The surface covered by the binder consisted mostly of loops, bordered by short stretches of helix and strand, and it mixed charged and polar side chains with small nonpolar patches. It belonged to a probable molybdenum cofactor guanylyltransferase from Prolixibacteraceae. The binder, an 89-residue miniprotein, faced it with its first and third helices.

Target sequence: MKEEIGGIIMAGGMSSRMGTDKALVTFEGKRLIDYAIDLLKPFCSEIIISTNIRAHEKLGLRTVADVYQKCGPIGGLHAALAETNFDHNIVISCDVPFVQPELIELLLANTSGFNAVVPTHKCGVEPLIAVYRKEMASFFETQLIERNYKLQQVIHSSKLNLLEVDHLVAKYPRLFDNMNSMEELNKF

Starting binder sequence: MEKYFPNVDLSKLSDELLEKLAKRVTAAYFGEKPSFEDFEFENEEDKKEIEKIFEGMDPNKMDDEVYDRLEEFQELLKEEYKKRVKERQ

The predicted pose of the binder on its target:
Amino acid sequence: MKEEIGGIIMAGGMSSRMGTDKALVTFEGKRLIDYAIDLLKPFCSEIIISTNIRAHEKLGLRTVADVYQKCGPIGGLHAALAETNFDHNIVISCDVPFVQPELIELLLANTSGFNAVVPTHKCGVEPLIAVYRKEMASFFETQLIERNYKLQQVIHSSKLNLLEVDHLVAKYPRLFDNMNSMEELNKF
Amino acid sequence: MEKYFPNVDLSKLSDELLEKLAKRVTAAYFGEKPSFEDFEFENEEDKKEIEKIFEGMDPNKMDDEVYDRLEEFQELLKEEYKKRVKERQ
């Protein structure tokens, strides 16, 4: 019998590089956001979309807009965690089609005693492909009021499990690749 | 986002050095002072330019400029890794 888990897809803003809504752009015949939805479905009792874009309401999932606007990803994460019905939430950005279920399983297995489980690997830290407890919403709100918007900086003062996942990157070299530009998405 | 690194070509650095640098950026976010004693730079100019990325680190007070610089470098390292993975596929 498993704890019920929430899912949060960060789809919050127009990419300035693309000039369009990245979540709805297709990659190999499938919308970027649908990769995230399909990844989370087996794990999550509800998936919500963190977004300020009204068109995302048509995706058939609950949408949550930022409360503190123009504050970067922490604004969307705060609003979504405040609205979730679940203690533990898988957070994923909408532009990472190569993320594997094995990563999600590993993050969920390492939540005990922590408010956040965030992967670290040889190329960096991934605060938007992570597990957060709902109670982090009040912590993020304090940071937003104090104008501390840099998510990677902010989370180091929480009960954080910075989980080494180099072995997964070795198995899946593109695991944390994101789709950054129309040129990457339209390779012709 | 390129305002901090005009003189270092990351494409010329070894895989090992890129990995060590990325892990050092992560450690810097948690207030650890960088050490480059076990890093093998091919030339002193690259070493000096890269060491500037970590200047101004104080575990009790890191300002926004230091965090911006570390974040930009982390993104550049990530992009270089992506290029190498694609070239080997």

Every structure and binding outcome described here was predicted by computer, and none was measured. Each variant was built on the working design, the best so far, and compared with it. Residues numbered above 100 are the target's, and all others are the binder's.

The first variant combined K23N and F30M in helix 1. K23 had formed a salt bridge with the target's D166, while F30 had rested against H156, L160 and L162. Introduced into the starting binder, the pair was a predicted setback for binding. No reliable bound arrangement emerged, so the cost could have come from the lost charge, the lost ring or both.

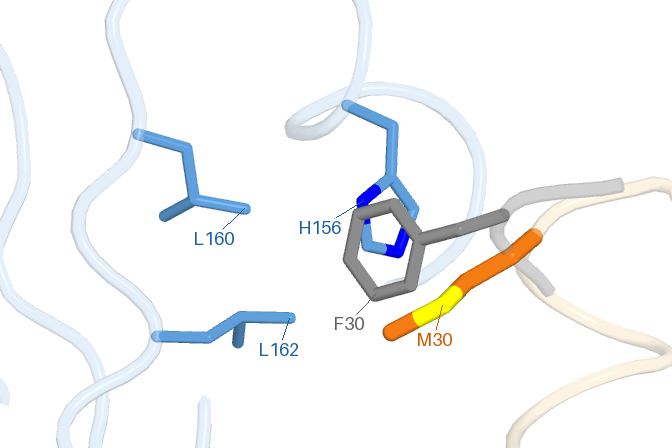
The F30M edit, with the old side chain in gray, the new one in orange and target residues H156, L160 and L162 in blue. Throughout, dashed lines are the polar contacts of just the one model drawn; a bond that most other predictions lack is treated as absent in the text.

Q74M and K86Y came together in helix 3. Q74 had been hydrogen-bonded to the target's Q152, and K86 had paired with E184 while lying near the like charge of R174. Edited in this way, the binder was expected to hold the target less strongly. Its placement was uncertain, and although both edits removed a polar partner, neither could be blamed alone.

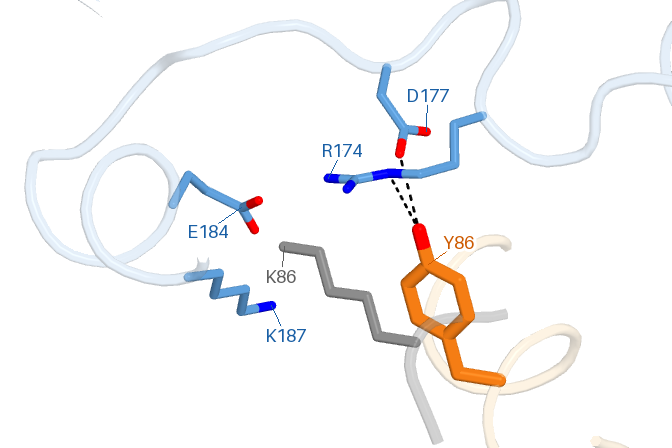
The K86Y edit with target residues R174, D177, E184 and K187.

Y29F removed the hydroxyl from a helix 1 ring that lay against the target's Q152. With this edit, predicted binding came out far stronger, and the variant became the working design. F29 still touched Q152, and the differences appeared elsewhere: Y67 and K78 gained hydrogen bonds to the backbone of Q152 and F176, respectively, while T26 left V125. A hydroxyl is costly to strip of water when it finds no partner, and removing this one may have let the helices settle better.

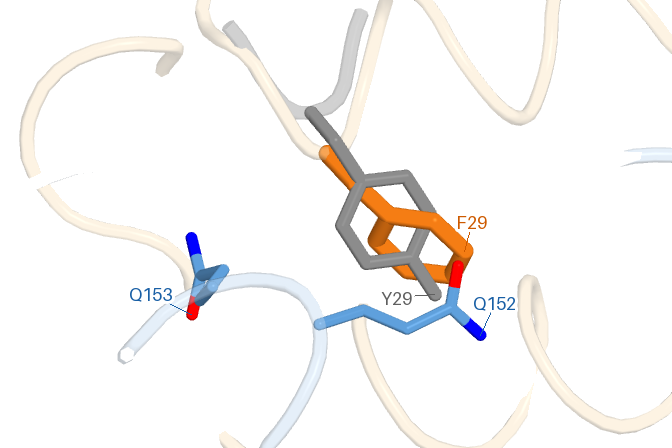
The Y29F edit beside target residues Q152 and Q153.

K78Y replaced a helix 3 lysine that made a salt bridge with the target's E126 as well as the bond to the F176 backbone. Compared with the working design, it was predicted to reduce affinity sharply. The tyrosine leaned on C123 and hydrogen-bonded to D177, but the charge pair was gone, as were the bonds from E79 to N180 and from K82 to the N178 backbone. The bulky ring probably disturbed the polar network around it.

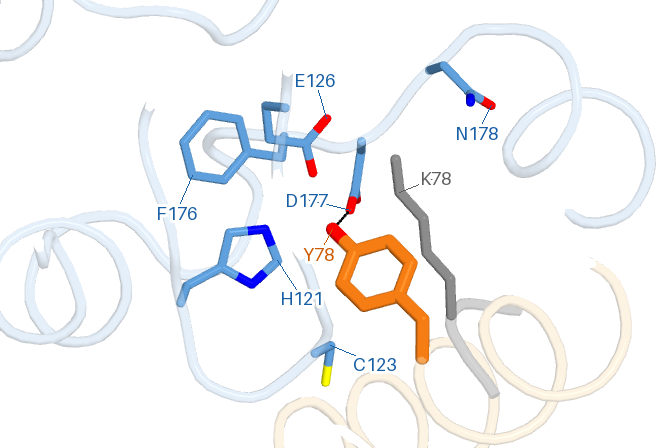
The K78Y edit among target residues including C123, E126, F176 and D177.

A22G and F29L made two helix 1 residues smaller. A22 had touched the target's C123, and F29 its Q152. Together they were a predicted improvement for binding, and both were carried forward. L29 stayed on Q152, G22 only grazed K122 and C123, and the binder shifted: L18 reached C123, F30 reached Q152 and Q74 met G124, while F30 left L160, Y67 left Q153 and D68 parted from K150. Less bulk may have allowed a better seating, although the contribution of each edit was not separated.

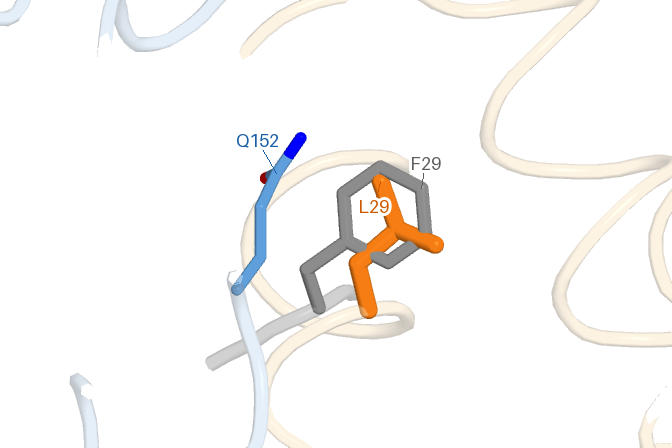
The F29L edit next to target residue Q152.

Q74L exchanged an amide for a hydrocarbon of similar size in helix 3, where the glutamine lay against the target's G124 and hydrogen-bonded to Q152. So edited, the binder was expected to bind far less strongly. It could not be placed on the target with confidence. Leucine, like the methionine tried earlier, could not reproduce the amide's hydrogen bonding, which suggested that the link to Q152 helped to position the helix.

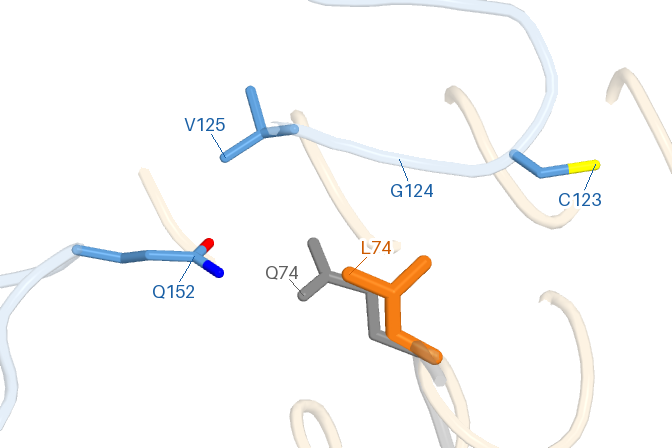
The Q74L edit with target residues C123, G124, V125 and Q152.

K82S shortened a helix 3 side chain that, in the shifted arrangement, lay against the target's F176. With serine there, computed binding came out weaker than for the working design. S82 hydrogen-bonded to D177 and the backbone of P173, and D68 regained K150, but K86 came close to the positive R174. The new polar contacts apparently did not repay the loss of packing on F176.

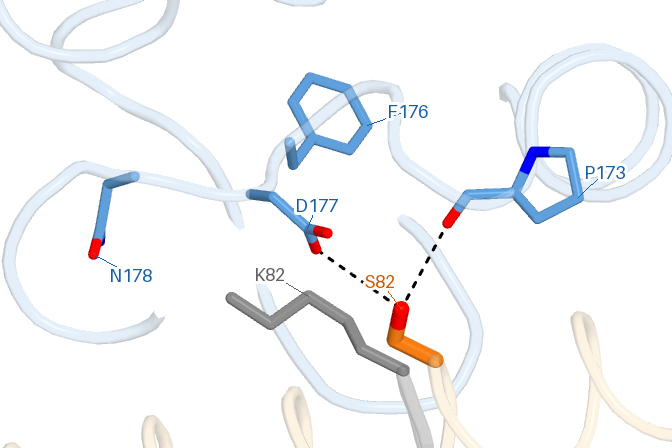
The K82S edit with target residues P173, F176, D177 and N178.

K86I altered the end of helix 3, where the lysine now ran alongside the target's P173 and R174 and paired with D177. Relative to the working design, the edit was predicted to lower affinity. Isoleucine kept only the contact with R174, and farther away D68 replaced D64 as the partner of K150. A short, branched side chain probably lacked both the reach and the charge that suited this spot.

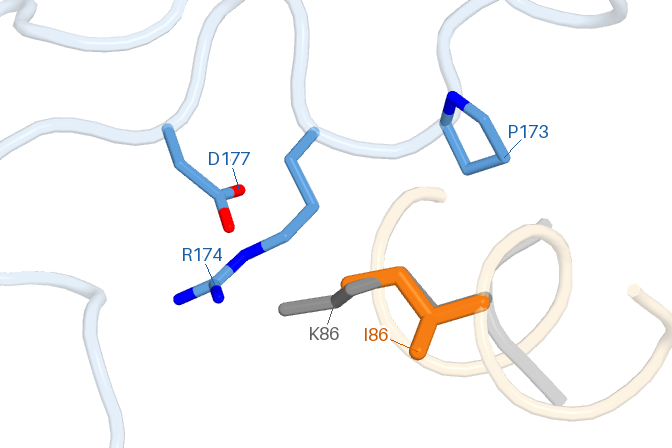
The K86I edit beside target residues P173, R174 and D177.

K78T changed a lysine that by now stretched along the target's H121, C123 and G124, bonding to the V125 backbone and pairing with E126. In the working design, it was a neutral change for predicted binding and was not retained. Threonine touched H121 and made its own hydrogen bond to the backbone of C123. The salt bridge thus seemed dispensable when a small polar residue could engage the same loop, which pointed to bulk as the earlier problem with tyrosine.

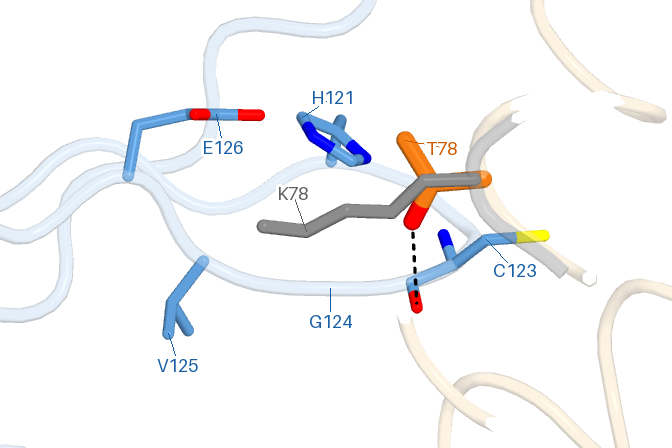
The K78T edit along target residues H121, C123, G124, V125 and E126.

F30L removed the helix 1 ring that sat against the target's Q152, H156 and L162. The edited binder was expected to bind about as strongly, and F30 was kept. Leucine held on to Q152 and H156, lost L162 and added a hydrogen bond from its backbone to H156, while T26 met G124. These exchanges seemed to balance, implying that the position did not require an aromatic residue.

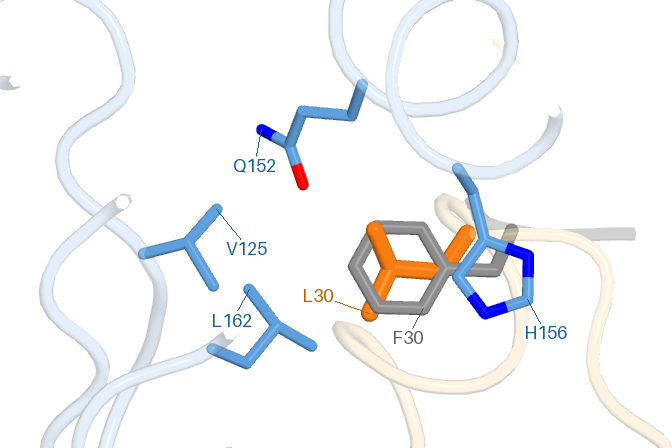
The F30L edit with target residues V125, Q152, H156 and L162.

E19K and K82E reversed a charge on each contacting helix. E19 had rested on the target's K122, and K82 on F176. With both reversals, modelled binding came out far weaker than for the working design. No dependable complex was obtained. Repulsion was plausible at either site, between K19 and K122 or between E82 and nearby acids such as D177, but the two could not be told apart.

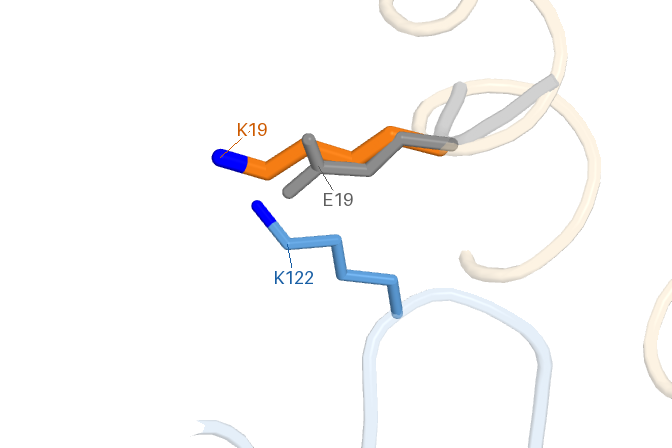
The E19K edit near target residue K122, with the variant superimposed on the earlier design's pose.

L29K was paired with D63I. L29 had been in contact with the target's Q152, whereas D63, in a binder loop, had only brushed K150. Against the working design, the pair was predicted to reduce affinity greatly. The bound geometry was unresolved. A charge at position 29 would plausibly be costly where even a hydroxyl had been unfavorable, though the loop edit may also have contributed.

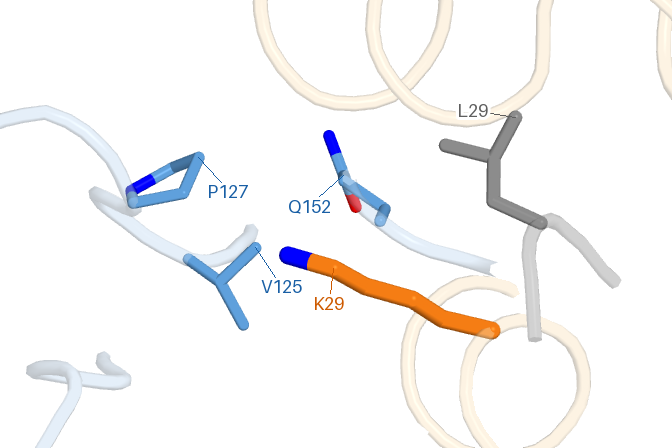
The L29K edit near target residues V125, P127 and Q152, with the variant overlaid on the earlier design's pose.

D64E and K82Y lay toward opposite ends of helix 3. D64 had formed a salt bridge with the target's K150, and K82 had leaned on F176. Introduced together, they were an improvement for computed binding and entered the working design. E64 gave up the salt bridge and merely skimmed Y149. Y82 fitted against H121, V169 and F176 and hydrogen-bonded to H121 and E126, while K78 added packing against E126. The ring's filling of this patch was the likelier source of the gain, but neither edit was tested alone.

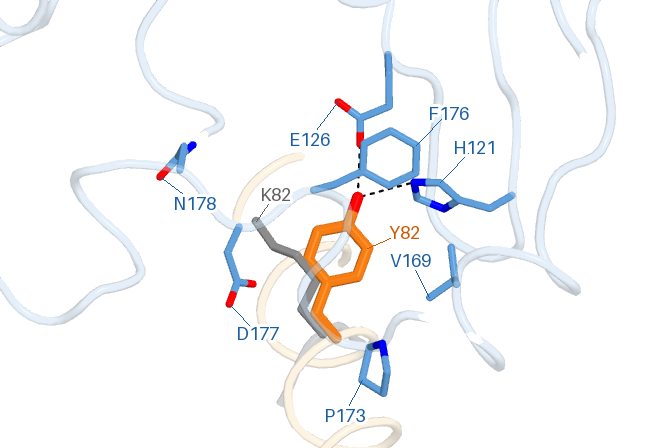
The K82Y edit among target residues including H121, E126, V169 and F176.

L77V and Y82F trimmed a helix 3 leucine that touched the target's C123 and removed the hydroxyl that bonded to H121 and E126. With these edits the binder was expected to bind about as well, and the working design stood. V77 still reached C123, and F82 still covered H121, V169 and F176, amid small changes in packing elsewhere. Unless the two edits offset each other, the ring at position 82 mattered more than its hydrogen bonds.

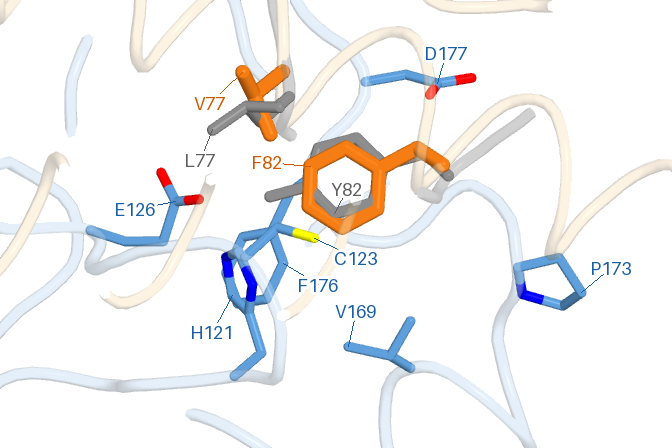
The Y82F and L77V edits with target residues including H121, C123, E126, V169 and F176.

Y81W and Y82V changed adjacent tyrosines. Y81 had lain against the target's H121, K122, C123 and V169 and bonded to D166, and Y82 had occupied the neighboring patch by F176. Predicted binding came out far weaker than for the working design. W81 retained only K122 and C123, and V82 scarcely reached D177. Neither position now touched H121 or V169, a likely cause of the decline, though it could not be assigned to one edit.

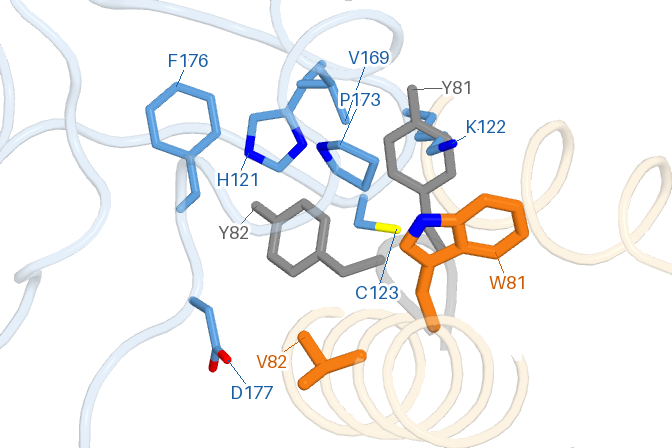
The Y81W and Y82V edits with target residues including H121, K122, C123, V169, F176 and D177.

F30Y added a hydroxyl to the ring lying on the target's Q152, H156 and L162. Compared with the working design, it was predicted to weaken affinity. Tyrosine kept those contacts and also touched V125, but it gained no hydrogen bond, and Y67 lost its bond to the L151 backbone. As at position 29, an unpartnered hydroxyl may have cost more than the added contact was worth.

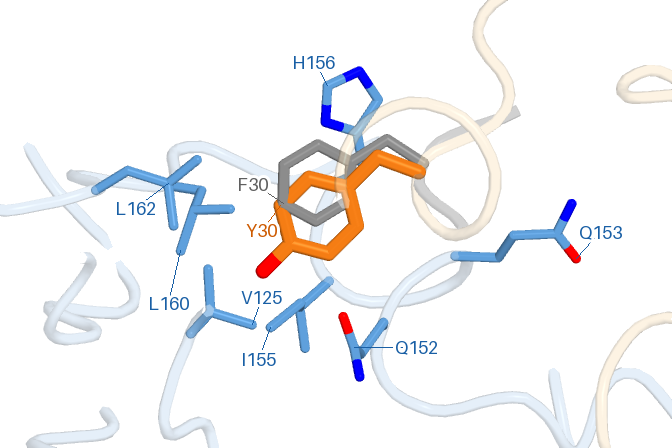
The F30Y edit among target residues including V125, Q152, H156 and L162.

M62E was combined with K78V. M62, in a binder loop, had hydrogen-bonded through its backbone to the target's K150, and K78 had followed the loop from H121 to E126. The pair was a setback for predicted binding. E62 made only glancing contact with K150, V78 touched H121 and C123 without any polar bond, and Q74 came away from G124. Valine resembles the tolerated threonine but lacks its hydroxyl, which could explain the loss, as could the change at position 62.

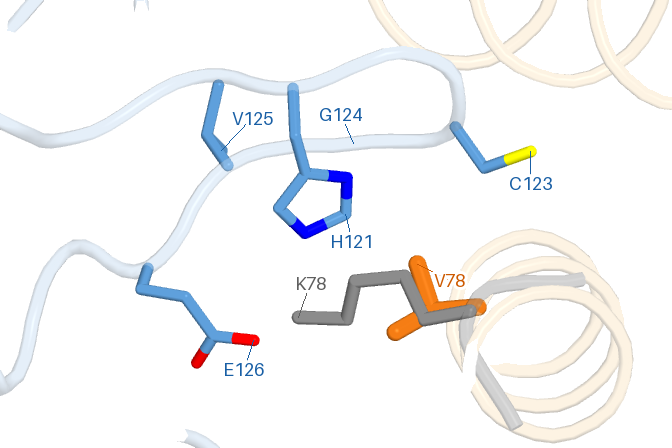
The K78V edit along target residues H121, C123, G124, V125 and E126.

The best design overall carried A22G, Y29L (by way of phenylalanine), D64E and K82Y. It was predicted to bind far more strongly than the starting binder, and its interface was modelled with confidence.

Final binder sequence: MEKYFPNVDLSKLSDELLEKLGKRVTAALFGEKPSFEDFEFENEEDKKEIEKIFEGMDPNKMDEEVYDRLEEFQELLKEEYYKRVKERQ

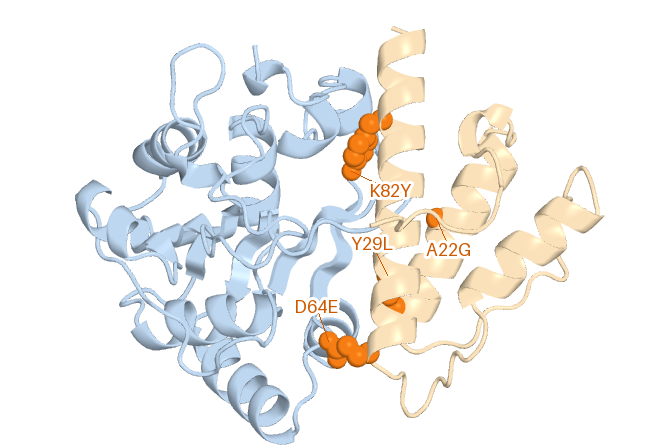
The whole final complex, with the target in pale blue, the binder in pale orange and the side chains that differ from the start as orange spheres.

The predictions favored a binder whose third helix carried most of the interface, along the target's loop from H121 to E126 and the patch formed by V169, P173 and F176. They favored tyrosine at binder position 81 beside an aromatic ring at 82, glutamine at 74 to bond with Q152, and lysine at 86 to reach P173 and D177. Position 78 was best served by a side chain able to hydrogen-bond to the loop's backbone, whether lysine or threonine. Y67, which was never varied, held the target's stretch from K150 to Q152.

On helix 1, the predictions favored nonpolar side chains against Q152 and H156: leucine at 29, accompanied by glycine at 22, and phenylalanine or leucine at 30. Single edits argued against tyrosine at 29, 30 or 78, leucine at 74, serine at 82 and isoleucine at 86. Paired edits argued, less specifically, against a charge at 29, against reversing the charges at 19 and 82, and against trading the adjacent tyrosines for tryptophan and valine.